The target was a phosphotyrosine protein phosphatase I domain-containing protein from Clostridiaceae.

Target sequence: MKMAFVCNGSSARAQMAAAIGREFFKDAEISAVGSLEGETLDPMVTKVLSEDGISTENLTLKTLFDMDFDLDYALIVGCDEGGCPLVFADKVIEWDFITNLKEQGEEAYVEAKNQLKEEIKKFYMETFAS

Starting nanobody, numbered sequentially rather than by an antibody scheme: QVQLQESGGGLVQPGGSLRLSCAASGFTSSIELYRWYRQAPGEEREFVAFIFWSSGSTNYADSVKGRFTISRDNGKNTLYLQMNSLKPEDTAVYFCVALRANENASWGQGTQVTVSS

Computed backbone of the complex, before any changes:
Amino acid sequence: MKMAFVCNGSSARAQMAAAIGREFFKDAEISAVGSLEGETLDPMVTKVLSEDGISTENLTLKTLFDMDFDLDYALIVGCDEGGCPLVFADKVIEWDFITNLKEQGEEAYVEAKNQLKEEIKKFYMETFAS
Amino acid sequence: QVQLQESGGGLVQPGGSLRLSCAASGFTSSIELYRWYRQAPGEEREFVAFIFWSSGSTNYADSVKGRFTISRDNGKNTLYLQMNSLKPEDTAVYFCVALRANENASWGQGTQVTVSS
Repeated sequence: MKMAFVCNGSSARAQMAAAIGREFFKDAEISAVGSLEGETLDPMVTKVLSEDGISTENLTLKTLFDMDFDLDYALIVGCDEGGCPLVFADKVIEWDFITNLKEQGEEAYVEAKNQLKEEIKKFYMETFAS
Repeated sequence: QVQLQESGGGLVQPGGSLRLSCAASGFTSSIELYRWYRQAPGEEREFVAFIFWSSGSTNYADSVKGRFTISRDNGKNTLYLQMNSLKPEDTAVYFCVALRANENASWGQGTQVTVSS
């Protein structure tokens, strides 16, 4: 199963979502996608996730340009002033309410983490409970 | 809603050729991307090829590159897969798939391709 968490702009929310998603979807190939070239793992993402024992090691980071076209799931987690990314997958889910992290402190990261944990858990339960 | 009907499957010898067709009907004007997928018995679905409808830009799985050609006929809302140099490992049900940005994909019912001597 191939899955991508996708942001328009910085991939920080996608990085957070991908790391959380690995705790639920253990057999999935998961990527974090943004539109900015040369992004690396955001240190604040690692910090706030470590408080919950969630690892960010070996996350797959991609851009919209090199995103897989054979995705089973694309989960849009970062729509902002520039709009939502355009994605193609067998199933597409949009969470347009995840807290924007641009120019914001640790509290915004913690809020986005909690939003993503809740939605990813719900998505997992709905996908496997039906 | 869009409806997809595949045709052109059958039995062919190794090294042979087949041409699959997919007729699209219903709300087709917003479809941006078409794909071929395949599924062998007891295996996961495998991507084969895609085409962007407006530009005609294509991409292929490595396993079929150079042997398969995806194409379209805009006037007939029809997608094609030309399959050359067929191998036993190409045996599968082939599905036509239509995609719109940020929406769930639409799937056809599939057509069987069997490559056997």

All structures and binding changes here were predicted by a computational model, not measured.

The first mutant changed the nanobody's Arg35 to Tyr, and predicted affinity was far lower. In CDR1, the arginine had hydrogen-bonded to the backbone of the target's Phe69. With tyrosine, the model found no reliable binding arrangement. A rigid ring may be a poor substitute for a long, flexible hydrogen-bond donor here.

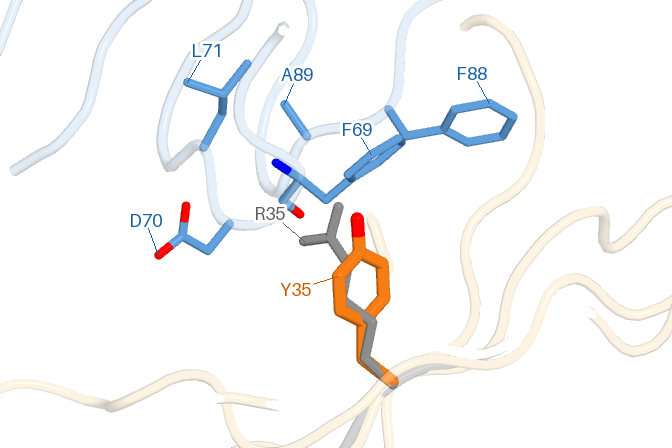
Arg35 to Tyr, overlaid on the baseline pose near target Phe69 and Phe88, with the old side chain gray, the new one orange and target residues blue. The close-ups each come from a single predicted structure, whose polar contacts are dashed; the text counts only contacts that most of the models share.

Changing Ser30 to Gly, also in CDR1, was predicted to be beneficial, and this mutant became the baseline. Neither residue touched the target consistently, and the binder's Asn102 stopped packing against target Ile76, so the contacts did not explain the gain. Glycine may have let the loop adopt a more comfortable shape.

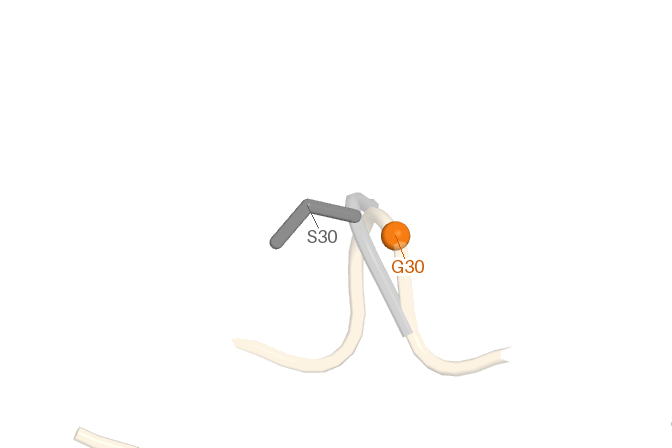
Ser30 to Gly, with no target residue close enough to draw.

Next door, Ser29 to Pro was neutral by the score and was not kept. Proline restricts the backbone, but like the serine it made no lasting contact with the target.

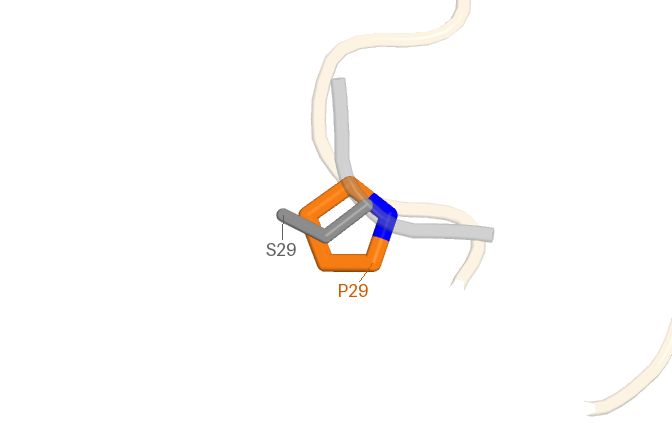
Ser29 to Pro, with no target residue within drawing range.

Replacing Leu99 with Arg in CDR3 made the nanobody much less likely to bind, by the model. Leucine had rested against the target's Phe88 and Ala89, whereas the mutant could not be placed with confidence. A long, charged side chain was probably hard to accommodate beside these nonpolar residues.

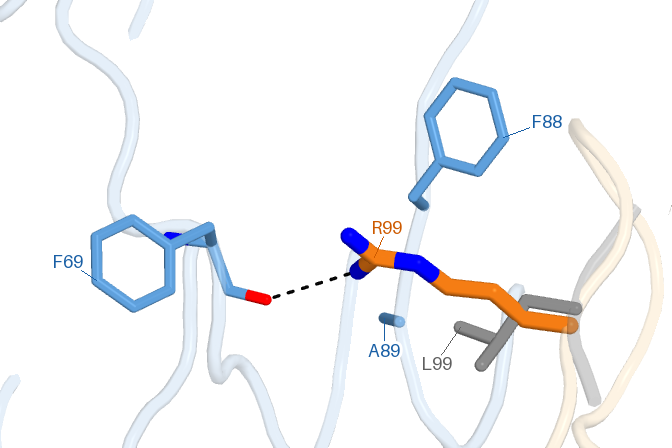
Leu99 to Arg beside target Phe69, Phe88 and Ala89.

Back in CDR1, Leu33 to Tyr was predicted to be strongly deleterious. The leucine had packed against target Phe88, and without it no convincing complex emerged. Tyrosine can stack with phenylalanine, but its larger, flatter shape may not have fitted this spot.

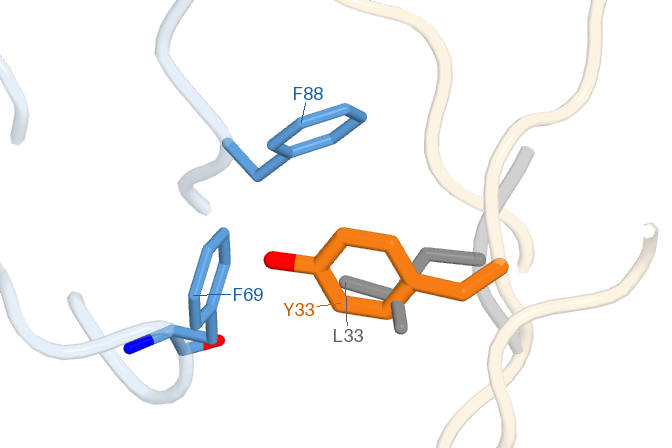
Leu33 to Tyr, overlaid on the baseline pose near target Phe69 and Phe88.

With Asn104 changed to Val, predicted affinity fell sharply. This CDR3 asparagine had lain against the target's Lys91 and hydrogen-bonded to the backbone of Val92, both in a strand. Valine's side chain cannot form such a bond, which may be one reason the mutant's position on the target was uncertain.

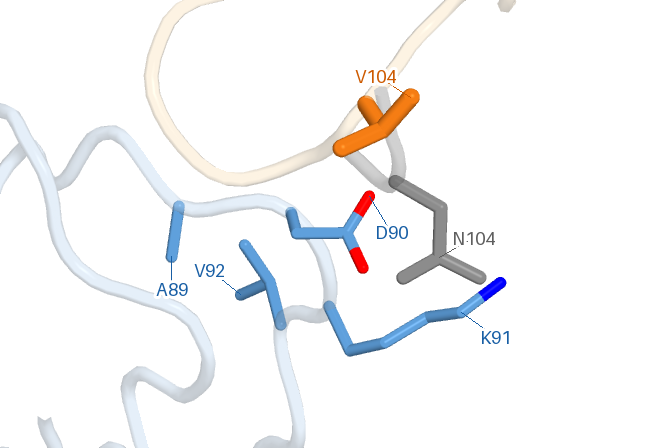
Asn104 to Val, overlaid on the baseline pose beside target Lys91 and Val92.

The neighboring replacement, Ala105 to Asn, was far inferior by the score. Alanine had packed against target Asp90, with a hydrogen bond joining their backbones. The mutant had no dependable pose, suggesting that such a close approach left little room for a larger side chain.

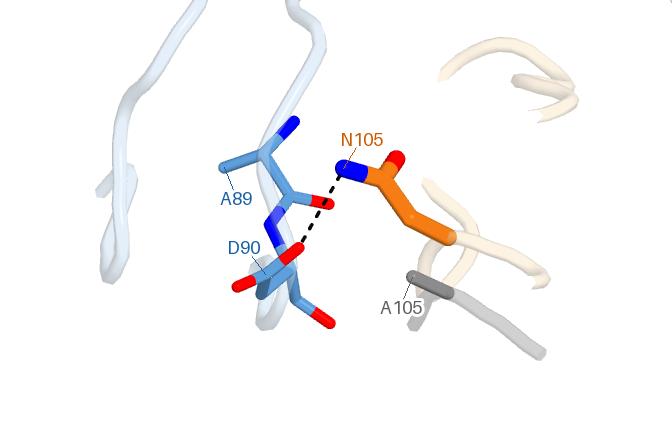
Ala105 to Asn next to target Ala89 and Asp90.

A mutant carrying Leu33 to Arg was predicted to bind much more weakly. It gave up leucine's nonpolar contact with target Phe88, and the model could not settle on a complex. Like tyrosine, arginine is longer and more polar than leucine, and either property could have been the problem.

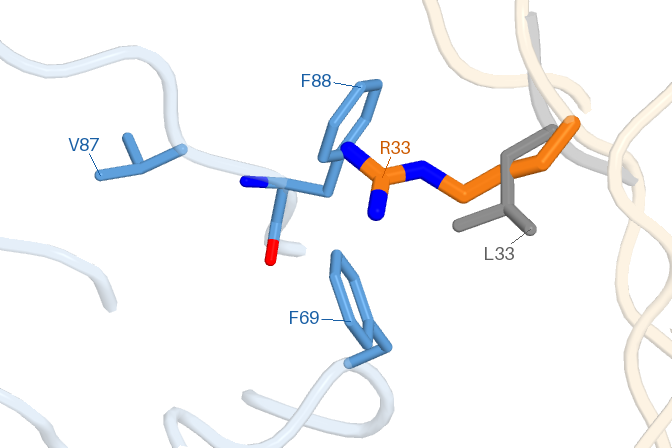
Leu33 to Arg, overlaid on the baseline pose near target Phe69, Val87 and Phe88.

Ala105 to Met also lowered predicted affinity by a wide margin. Alanine's close fit against target Asp90 again gave way to an uncertain arrangement. Since polar asparagine and nonpolar methionine fared alike, size seemed the likelier obstacle.

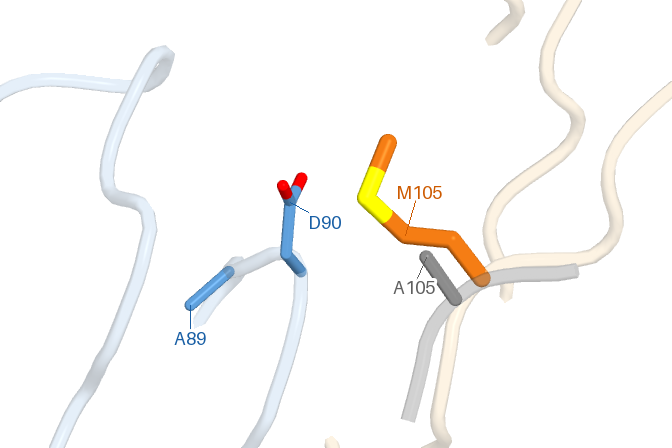
Ala105 to Met alongside target Ala89 and Asp90.

In CDR2, Phe50 to Trp was predicted to bind more tightly, and it joined Gly30 in the baseline. Both rings packed against the target's Phe69, but tryptophan's broader face may have covered it better. Nearby, the binder's Phe52 picked up contact with target Phe88, while Arg35 lost its hydrogen bond to the Phe69 backbone.

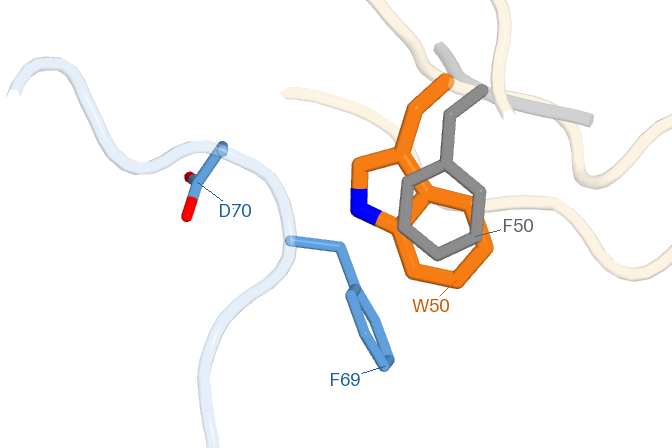
Phe50 to Trp near target Phe69 and Asp70.

Swapping Ala101 for Ser in CDR3 left predicted affinity about the same, so alanine stayed. Both small residues sat against the target's Leu86 and Phe88. The added hydroxyl was apparently tolerated but made no new hydrogen bond to the target.

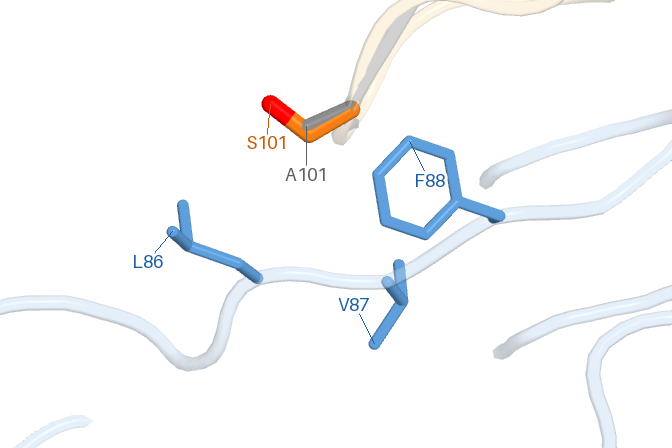
Ala101 to Ser beside target Leu86, Val87 and Phe88.

Leu33 to Ile was inferior to the baseline by the score, though less drastically than the earlier replacements there. Isoleucine kept the contact with target Phe88 and also reached Phe69, but the binder's Phe52 lost its contact with Phe88. Even at the same size, branching closer to the backbone may have disturbed the packing around that ring.

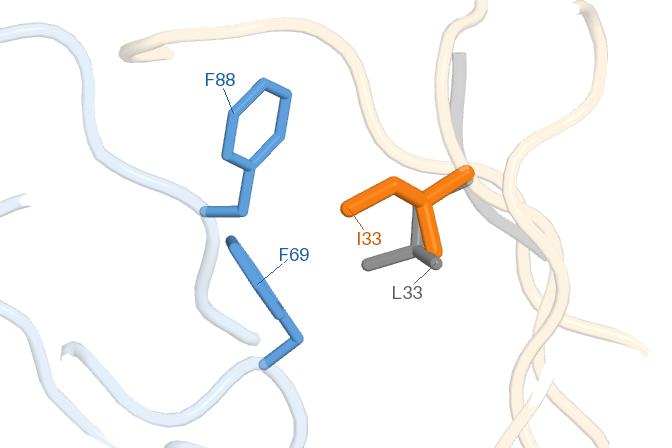
Leu33 to Ile with target Phe69 and Phe88.

Changing Asn104 to Tyr made binding less likely, by the model. Tyrosine packed against target Lys91 and Val92 but lacked asparagine's hydrogen bond to the Val92 backbone. The binder's Arg35 regained its bond to target Phe69, without offsetting the decline. Together with the valine mutant, this suggested that packing alone was not enough at position 104.

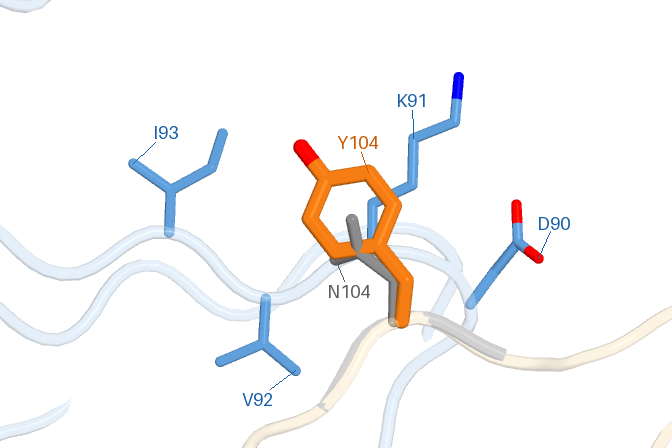
Asn104 to Tyr along target Asp90, Lys91, Val92 and Ile93.

Predicted affinity was higher with Leu99 changed to Asn, and the replacement was carried forward. Where leucine had only packed against target Phe88 and Ala89, asparagine kept the Phe88 contact and hydrogen-bonded to the Ala89 backbone. The binder's Arg35 also shifted its backbone hydrogen bond from target Leu71 to Phe69. Unlike arginine, asparagine is uncharged and close to leucine in length, which probably let it add a polar contact without crowding.

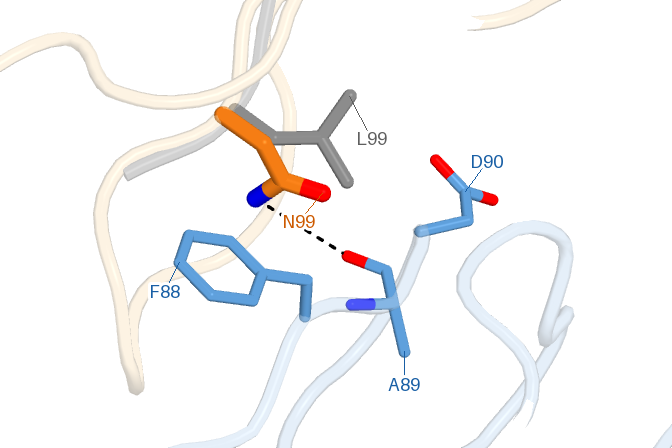
Asn99 replacing Leu near target Phe88, Ala89 and Asp90.

Arg35 to Tyr, tried again on this baseline, was predicted to be highly deleterious. This time the tyrosine could be seen packing against target Phe69, but arginine's hydrogen bond to that residue's backbone was gone. An aromatic contact seemed unable to replace it.

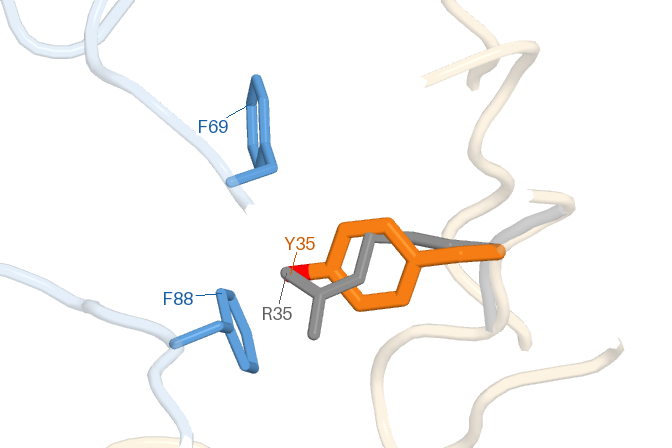
Arg35 to Tyr near target Phe69 and Phe88, with the baseline binder overlaid on the mutant's pose.

With Leu33 replaced by Phe, the nanobody was predicted to bind far more weakly. The ring touched target Phe69 as well as Phe88, but the binder's Arg35 and Tyr37 lost their hydrogen bonds to the backbones of target Phe69 and Asp70, respectively. The extra bulk may have pushed that loop out of register. Phenylalanine has no hydroxyl, so polarity alone was unlikely to explain the earlier tyrosine result.

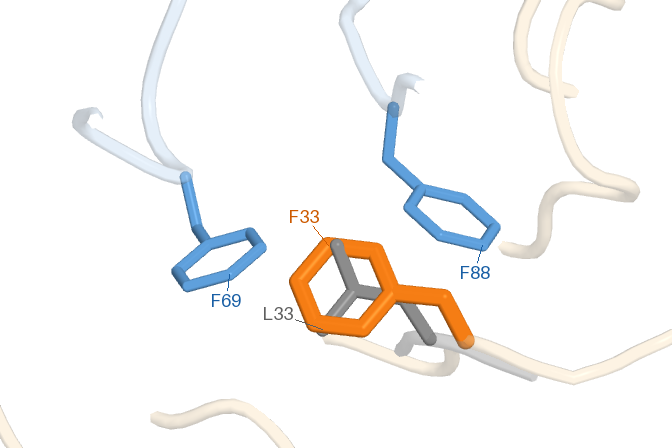
Leu33 to Phe with target Phe69 and Phe88.

The best design combined Ser30 to Gly, Phe50 to Trp and Leu99 to Asn. It was far superior to the starting nanobody by the score, and its interface was modelled with confidence.

Final sequence: QVQLQESGGGLVQPGGSLRLSCAASGFTSGIELYRWYRQAPGEEREFVAWIFWSSGSTNYADSVKGRFTISRDNGKNTLYLQMNSLKPEDTAVYFCVANRANENASWGQGTQVTVSS

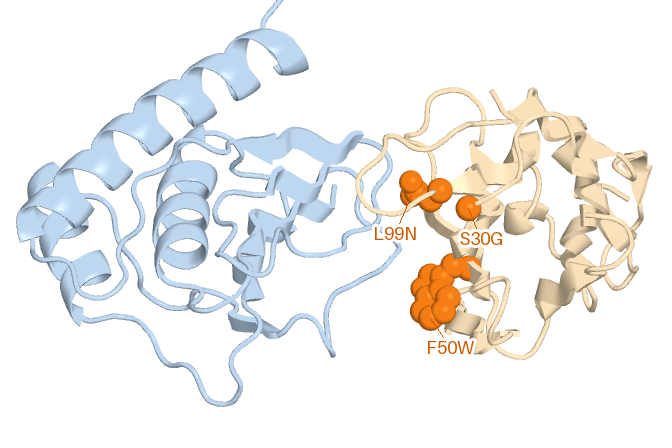
The whole final complex, with the target pale blue, the binder pale orange and the side chains that differ from the start as orange spheres.

Against this target, the predictions favored close nonpolar packing around two loop phenylalanines. Target Phe69 was covered by the binder's Trp50 and Phe52, with tryptophan preferred over phenylalanine at 50. Target Phe88 was surrounded by Glu32, Leu33, Phe52, Asn99 and Ala101. Leucine outscored every alternative tried at 33, and either alanine or serine suited 101. Away from the interface, glycine was favored at 30.

The predictions also favored hydrogen bonds to the target's backbone: Arg35 to Phe69, Asn99 to Ala89 and Asn104 to Val92, with a small alanine at 105 pairing with Asp90. Other binder contacts were present but never tested by replacement. Asn102 bonded to the backbones of target Pro85 and Val87, Tyr37 and Phe47 met Asp70, Arg45 formed salt bridges with Asp72 and Asp90, and Trp107 also engaged Asp90.

By the model, the things to avoid were bulkier or differently branched residues at 33, arginine at 99, larger side chains at 105, and trading the hydrogen bonds at 35 or 104 for packing alone.